The starting design is a nanobody against YafY, a DNA-binding transcriptional regulator from Bacillales.

Target sequence, possibly a single domain: MLRQLQRYLMENRPVEVIYLDRQGQTSKRRLRLHSVDKGYVKAYCYSRRAYRLFALDRILAIAPVSRHA

Starting nanobody: EVQVVESGGGLVQPGGSLRLSCAASGFSSGIEVGFMAWYRQAPGNQHERVAIITLYGAAVYRDSVKGRFTISRDNAKNTGYLQMNSLKSEDTAVYYCATGGVNSISLNPSDYYWGQGTQVTVSS

Co-folded model of the target and the binder:
Amino acid sequence: MLRQLQRYLMENRPVEVIYLDRQGQTSKRRLRLHSVDKGYVKAYCYSRRAYRLFALDRILAIAPVSRHA
Amino acid sequence: EVQVVESGGGLVQPGGSLRLSCAASGFSSGIEVGFMAWYRQAPGNQHERVAIITLYGAAVYRDSVKGRFTISRDNAKNTGYLQMNSLKSEDTAVYYCATGGVNSISLNPSDYYWGQGTQVTVSS
């Protein structure tokens, strides 16, 4: 997963993740990755319209967003 | 095709222990096992998630099993484990392993890979 995150960061593409919070709830998030450091991912969260930190070890799945019109 | 196989269920007295295993196989090139989770279902009840572990080892537990159950995984073997200690009669259920691929974006449990289940019975 870390290699995939680094690749998507370099490609500057939005991604979707499934994220597991500390309470055990899963959510789908659309993100633009900014950096990966010390087990955290800094990313712009489109639904929250803000930069957030995401724990790398709580990301369940990641894929690039398809951009077909 | 992906296969998920549970093992380790059985009959045990209250206060006893069991260790469940979940072996995942058949993932094709470019598909990696992501999360692994244990669900259970007693007769007349809905499925409930007991524990989930992420690829990097973060784990979340249902409150009723915290401190008694431990989820773990061996990524080299694509195998997950549920150590169940201090078992109670209310833990009696069929236990199911579920997993998803690292690149599988879905919140729908019907999209996960499920095993056939293993029976755990806690009875004096």

Residues are numbered sequentially along each chain, not by an antibody scheme. Every structure and effect on binding here is a computed prediction, presumably a reasonable guess, but never a measurement.

The nanobody's CDR3 lies along the target's strands. Its V102 forms a backbone-to-backbone hydrogen bond with target I62, I105 nestles among target E16, V17, I18, K28 and A61 through A63, and L107 covers target I18, T26 and S27. In CDR2, T54 hydrogen-bonds to the backbone of target D57, Y56 to that of target M1 and L2, and I52 and V60 rest against target L20. F35 of CDR1 meets target L60, and framework R49 bonds to the backbone of target G24.

## Variant 1

Problem: What do N103E and S106Y do in CDR3?

Solution: Predicted binding is about the same, so the start remains the running best. Position 103 still only grazes the region around target Q4, and tyrosine at 106 brushes target I18 as serine does. Binder E32 gains a hydrogen bond to target Q4, without evident benefit.

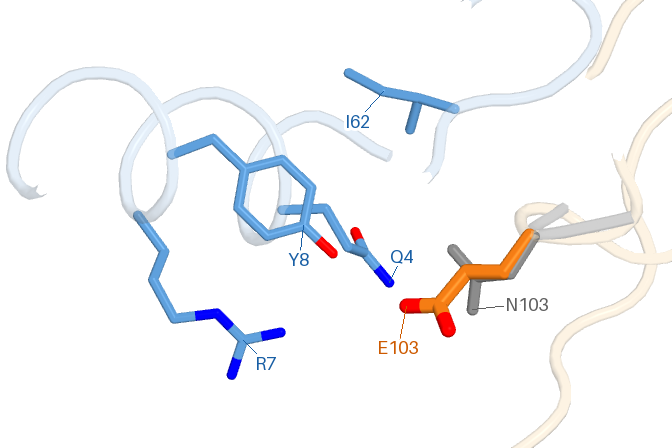
N103E, with the old side chain gray, the new one orange, and target Q4, R7, Y8 and I62 blue. Dashes in these pictures mark polar contacts in a single prediction; the discussion ignores those that don't recur across predictions.

## Variant 2

Problem: How does the design fare with I52Y, Y56S and N103D?

Solution: It ranks far lower, and its position on the target becomes uncertain. Tyrosine may crowd target L20, while serine gives up the ring lying against target M1, L56 and D57. Neither effect can be separated from N103D.

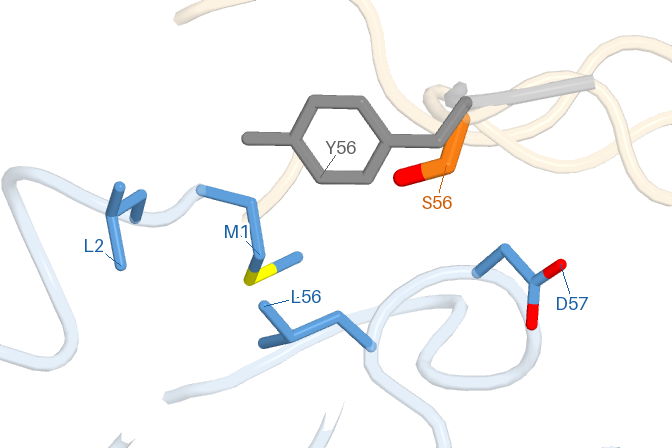
Y56S beside target M1, L2, L56 and D57.

## Variant 3

Problem: What would you expect from Y56L, V102A and P109E?

Solution: Predicted binding is stronger, and all three mutations enter the running best. Binder L56 retains contact with target L56 and D57 but loses tyrosine's hydrogen bonds, while binder L55 now covers target M1. A102 keeps the bond to target I62, which needs only backbone atoms, and position 109 makes no lasting contact either way. Leucine may fit this patch better, though no mutation can be credited alone.

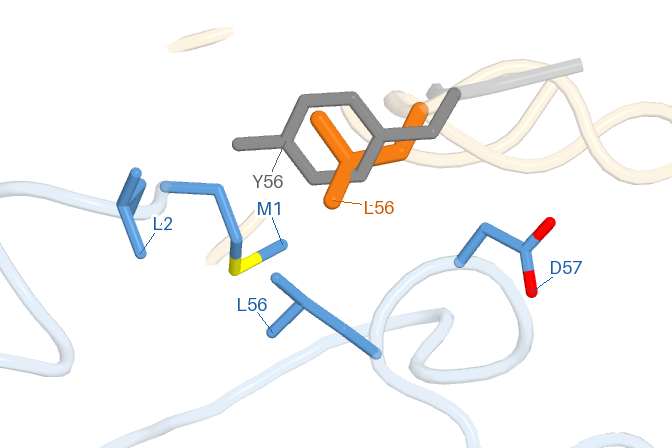
Y56L with target M1, L2, L56 and D57.

## Variant 4

Problem: Suppose we add E32L and T54K. What follows?

Solution: This is a far poorer predicted binder, with no reliable placement. In the running best, E32 hydrogen-bonds to the backbone of target M1, which leucine's side chain cannot do. T54 sits against target D57, R58 and L60, where lysine is plausibly too long.

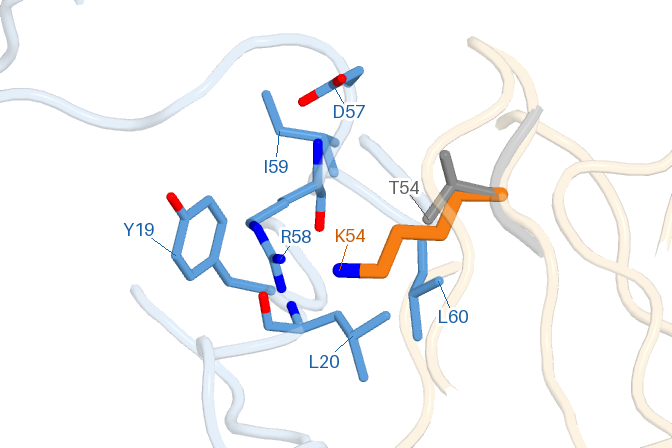
T54K laid onto the earlier design's pose, near target L20, D57, R58 and L60.

## Variant 5

Problem: Where do E32D and L107Y leave the design?

Solution: Predicted binding is much weaker. Aspartate keeps the charge but loses the bond to target M1, probably for lack of reach. Y107 still meets target I18 and K28 but gives up leucine's contact with target T26 and S27. Either loss could matter.

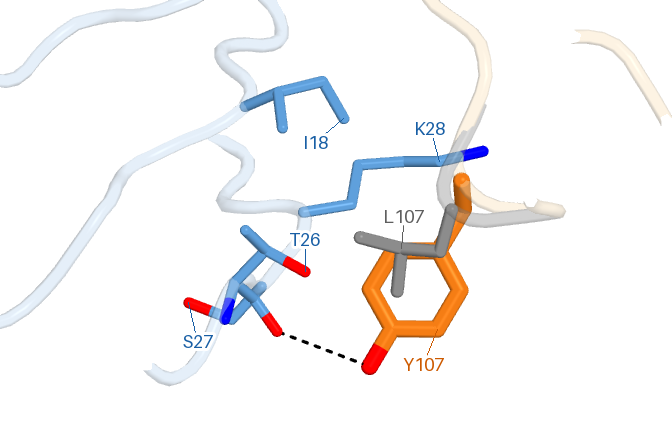
L107Y beside target I18, T26, S27 and K28.

## Variant 6

Problem: What happens with L56D, A58V and L107F?

Solution: The variant ranks far below the running best, and no dependable complex emerges. Aspartate replaces a leucine lying against target D57, so charge repulsion is a reasonable suspect. Added bulk at 58, also beside target D57, and at 107, over target I18, may contribute.

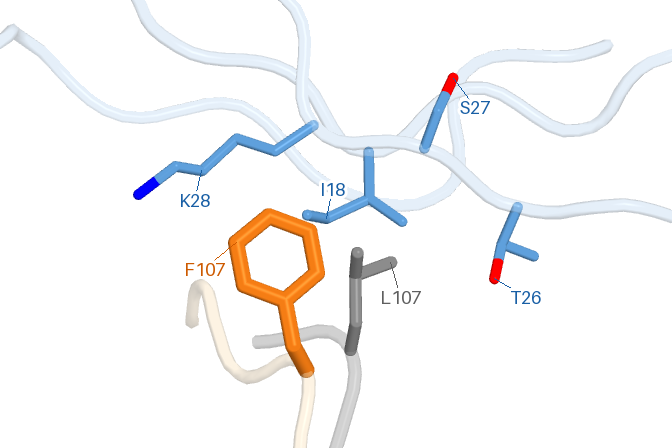
L107F with target I18, T26, S27 and K28.

## Variant 7

Problem: How do I52W and A58K affect binding?

Solution: We expect a much weaker binder, whose contacts cannot be assigned. I52 lies against target L20 and L60, where tryptophan may not fit. Lysine at 58 could in principle pair with target D57, but nothing here shows that it does.

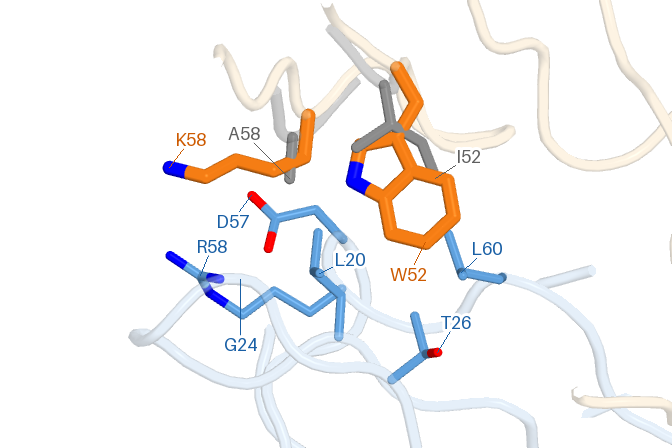
I52W and A58K near target L20, D57, R58 and L60.

## Variant 8

Problem: What comes of T54S and A59T?

Solution: This is a better predicted binder and becomes the running best. Serine preserves the hydrogen bond to the backbone of target D57 while shedding threonine's packing. Binder T59 now grazes target R58 and binder A58 settles against it, while binder I52 leaves target L60. Removing a methyl group may let the loop reseat, but the two mutations are not tested separately.

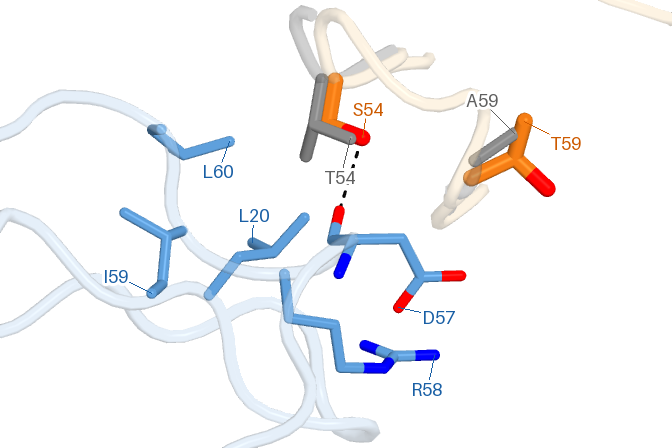
T54S and A59T near target D57, R58 and L60.

## Variant 9

Problem: Which way do G34V and L56Y move the design?

Solution: It ranks much lower. Where glycine only skims target L60, valine presses against target M1, L60 and A61, and tyrosine adds a backbone bond to target L2. However, binder A102 loses its bond to target I62. The added bulk may displace CDR3, so new contacts can come at a price.

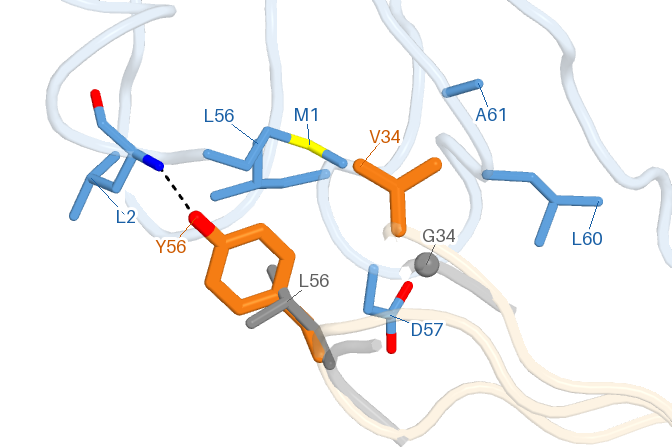
L56Y and G34V with target M1, L2, D57, L60 and A61.

## Variant 10

Problem: How does CDR3 respond to N103D, I105L and L107T?

Solution: Predicted binding is essentially unchanged, and the running best stays. L105 keeps isoleucine's partners except target K28, and T107 covers the same residues as leucine. D103 loses the hydrogen bond that N103 makes to target Q4 in the running best, suggesting that this bond is dispensable.

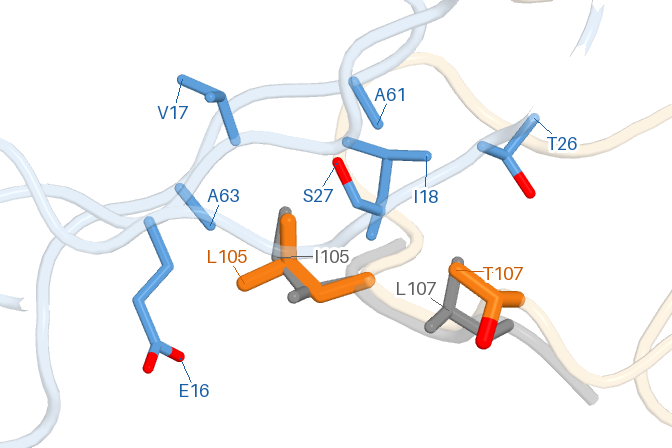
I105L and L107T near target E16, V17, I18, T26 and S27.

## Variant 11

Problem: What if two leucines become valines, through L55V and L56V?

Solution: The result is a much poorer predicted binder. V55 loses steady contact with target M1, and V56 keeps target D57 but loses target L56. Valine is hydrophobic too, but apparently lacks the reach needed at one or both positions.

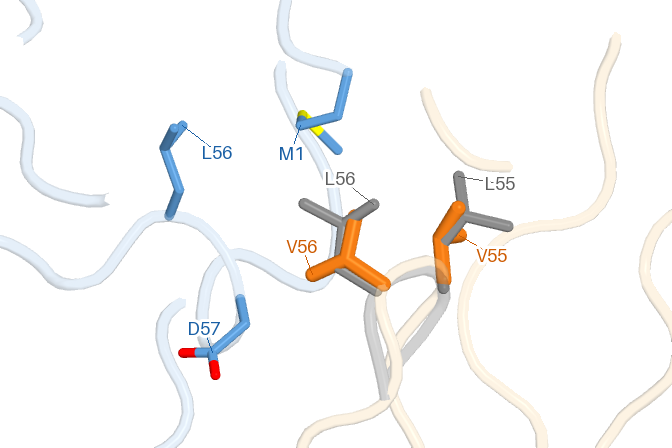
L56V and L55V beside target M1, L56 and D57.

## Variant 12

Problem: What is your guess for F35N, L56Y and S104D?

Solution: Predicted binding is far weaker, with no trustworthy bound arrangement. Asparagine removes the ring covering target L60, tyrosine enlarges position 56, and aspartate brings charge near target I18 and A61. Losing hydrophobic cover is a plausible cause, though not an isolated one.

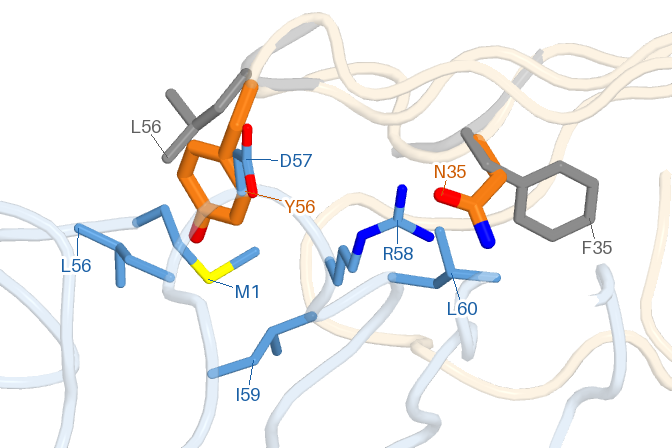
L56Y and F35N laid onto the earlier design's pose, near target M1, L56, D57 and L60.

## Variant 13

Problem: Where does a design with A58S, I105Y and L107Q rank?

Solution: Far lower, and how it would dock is unclear. I105 occupies a broad patch around target I18 and A63, where leucine is tolerated but tyrosine may be too large. The polar replacements at 58 and 107 may also disturb packing against target D57 and I18, respectively.

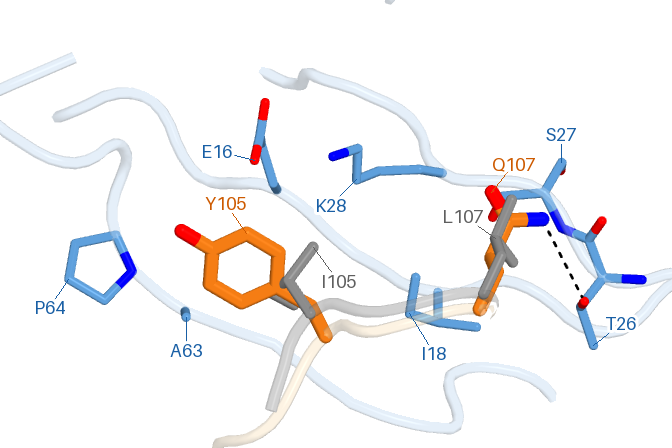
I105Y and L107Q with target E16, I18, T26, K28 and A63.

## Variant 14

Problem: What do V60L and N103M bring?

Solution: The variant is expected to be a weaker binder. Leucine meets target L20 and G24 as valine does, while methionine trades the bond to target Q4 for glancing contacts. Binder I52 loses target L20 and binder A58 loses target R58, suggesting that CDR2 is nudged out of place.

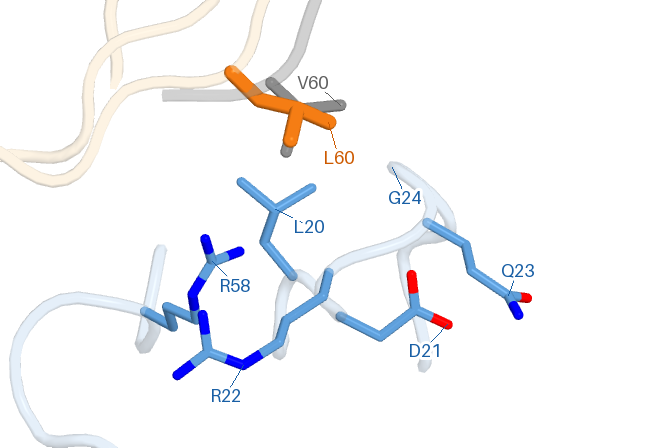
V60L near target L20, G24 and R58.

## Variant 15

Problem: How do S28P, S54T and L56Y play out together?

Solution: Predicted binding weakens sharply. T54 keeps the bond to target D57, and both it and binder I52 regain target L60. Y56 gains target M1 and a backbone bond to target L2, but leaves target L56. The contacts do not explain so large a drop. Position 28 has no stable partner before or after, though proline could reshape CDR1.

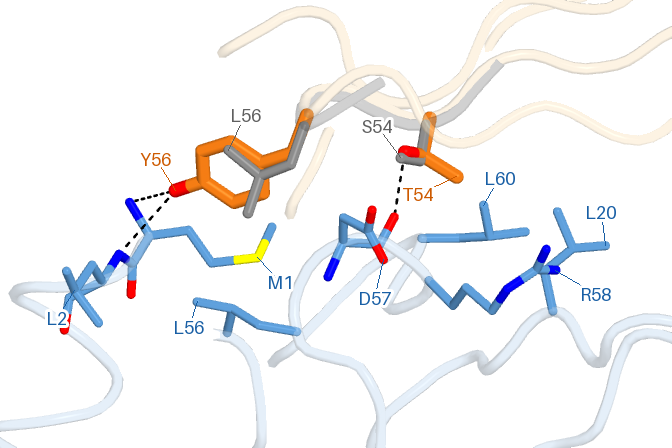
L56Y and S54T with target M1, L2, L56, D57 and L60.

## Variant 16

Problem: What is the effect of A58L, N103D and S106D?

Solution: The design ranks lower. L58 keeps alanine's partners, D103 loses the bond to target Q4, and position 106 still just brushes target I18. Binder I105 gains a backbone hydrogen bond to target K28, but binder I52 and V60 lose target L20 and G24, respectively. Loosened CDR2 packing may outweigh the new bond.

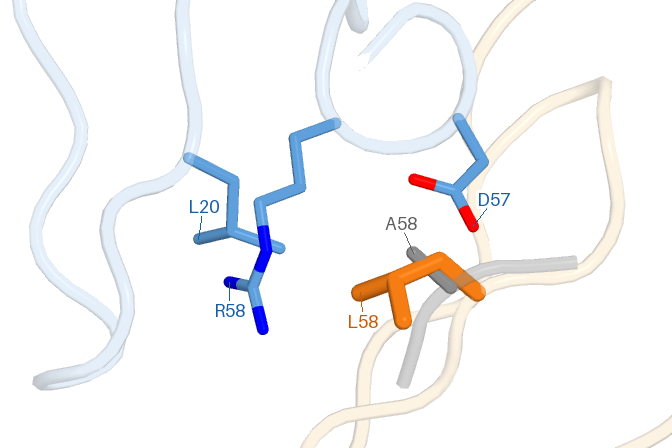
A58L beside target L20, D57 and R58.

## Variant 17

Problem: What should we expect of I52W with T59E?

Solution: A far poorer predicted binder, with no well-defined position on the target. Glutamate might seem suited to target R58, which T59 touches lightly. Yet every variant with an aromatic residue at 52 fares badly, which suggests crowding at target L20, although other mutations always accompany it.

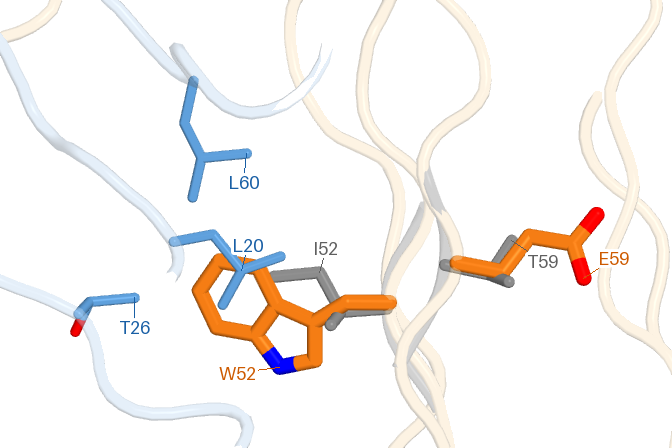
I52W and T59E near target L20, T26 and L60.

## Variant 18

Problem: How does a variant with S54N and S104F compare?

Solution: Its predicted binding is much weaker, and the complex is too uncertain to read. Asparagine may be unable to reproduce serine's bond to target D57 in the space available. Phenylalanine also adds considerable bulk where S104 skims target I18 and A61.

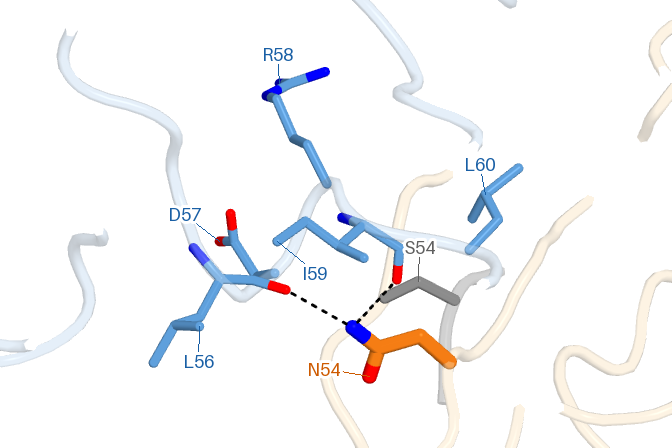
S54N with target L56, D57, R58 and L60.

## What this target wants

The overall best is variant 8, which carries T54S, Y56L, A59T, V102A and P109E. It ranks far above the start, and its interface is confidently predicted.

Final sequence: EVQVVESGGGLVQPGGSLRLSCAASGFSSGIEVGFMAWYRQAPGNQHERVAIISLLGATVYRDSVKGRFTISRDNAKNTGYLQMNSLKSEDTAVYYCATGGANSISLNESDYYWGQGTQVTVSS

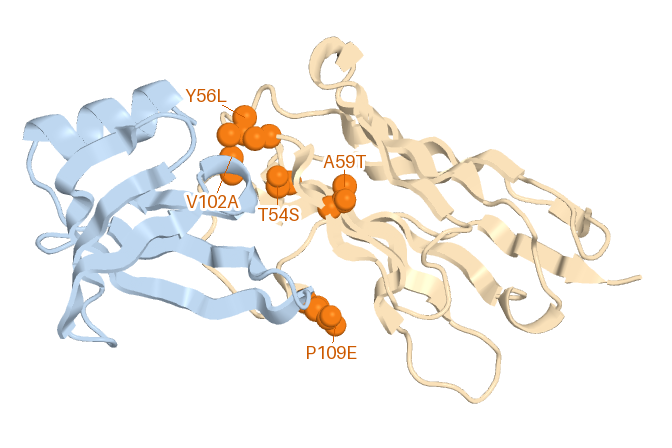
The whole final complex, with the target pale blue, the binder pale orange, and side chains that differ from the start as orange spheres.

Along the target's strands, the predictions favor a backbone bond from binder position 102 to target I62, for which alanine suffices. They favor isoleucine or leucine at 105, and leucine or threonine at 107, around target I18. Binder F35 covers target L60, and binder R49, never varied, bonds to target G24.

In CDR2, they favor a small hydroxyl side chain at 54 for the backbone of target D57, and leucines at 55 and 56 to reach target M1 and L56. Binder I52 and V60 appear well sized for target L20, as does binder A58 for target D57 and R58.

Since mutations always come in groups, the cautions are inferences. The predictions disfavor aromatic rings at binder positions 52, 56, 105 and 107, larger residues at 34, 54, 58 and 60, shortening at 55 and 56, and replacing E32 or F35. They favor side chains sized to keep CDR2 and CDR3 seated together over those that simply add contacts.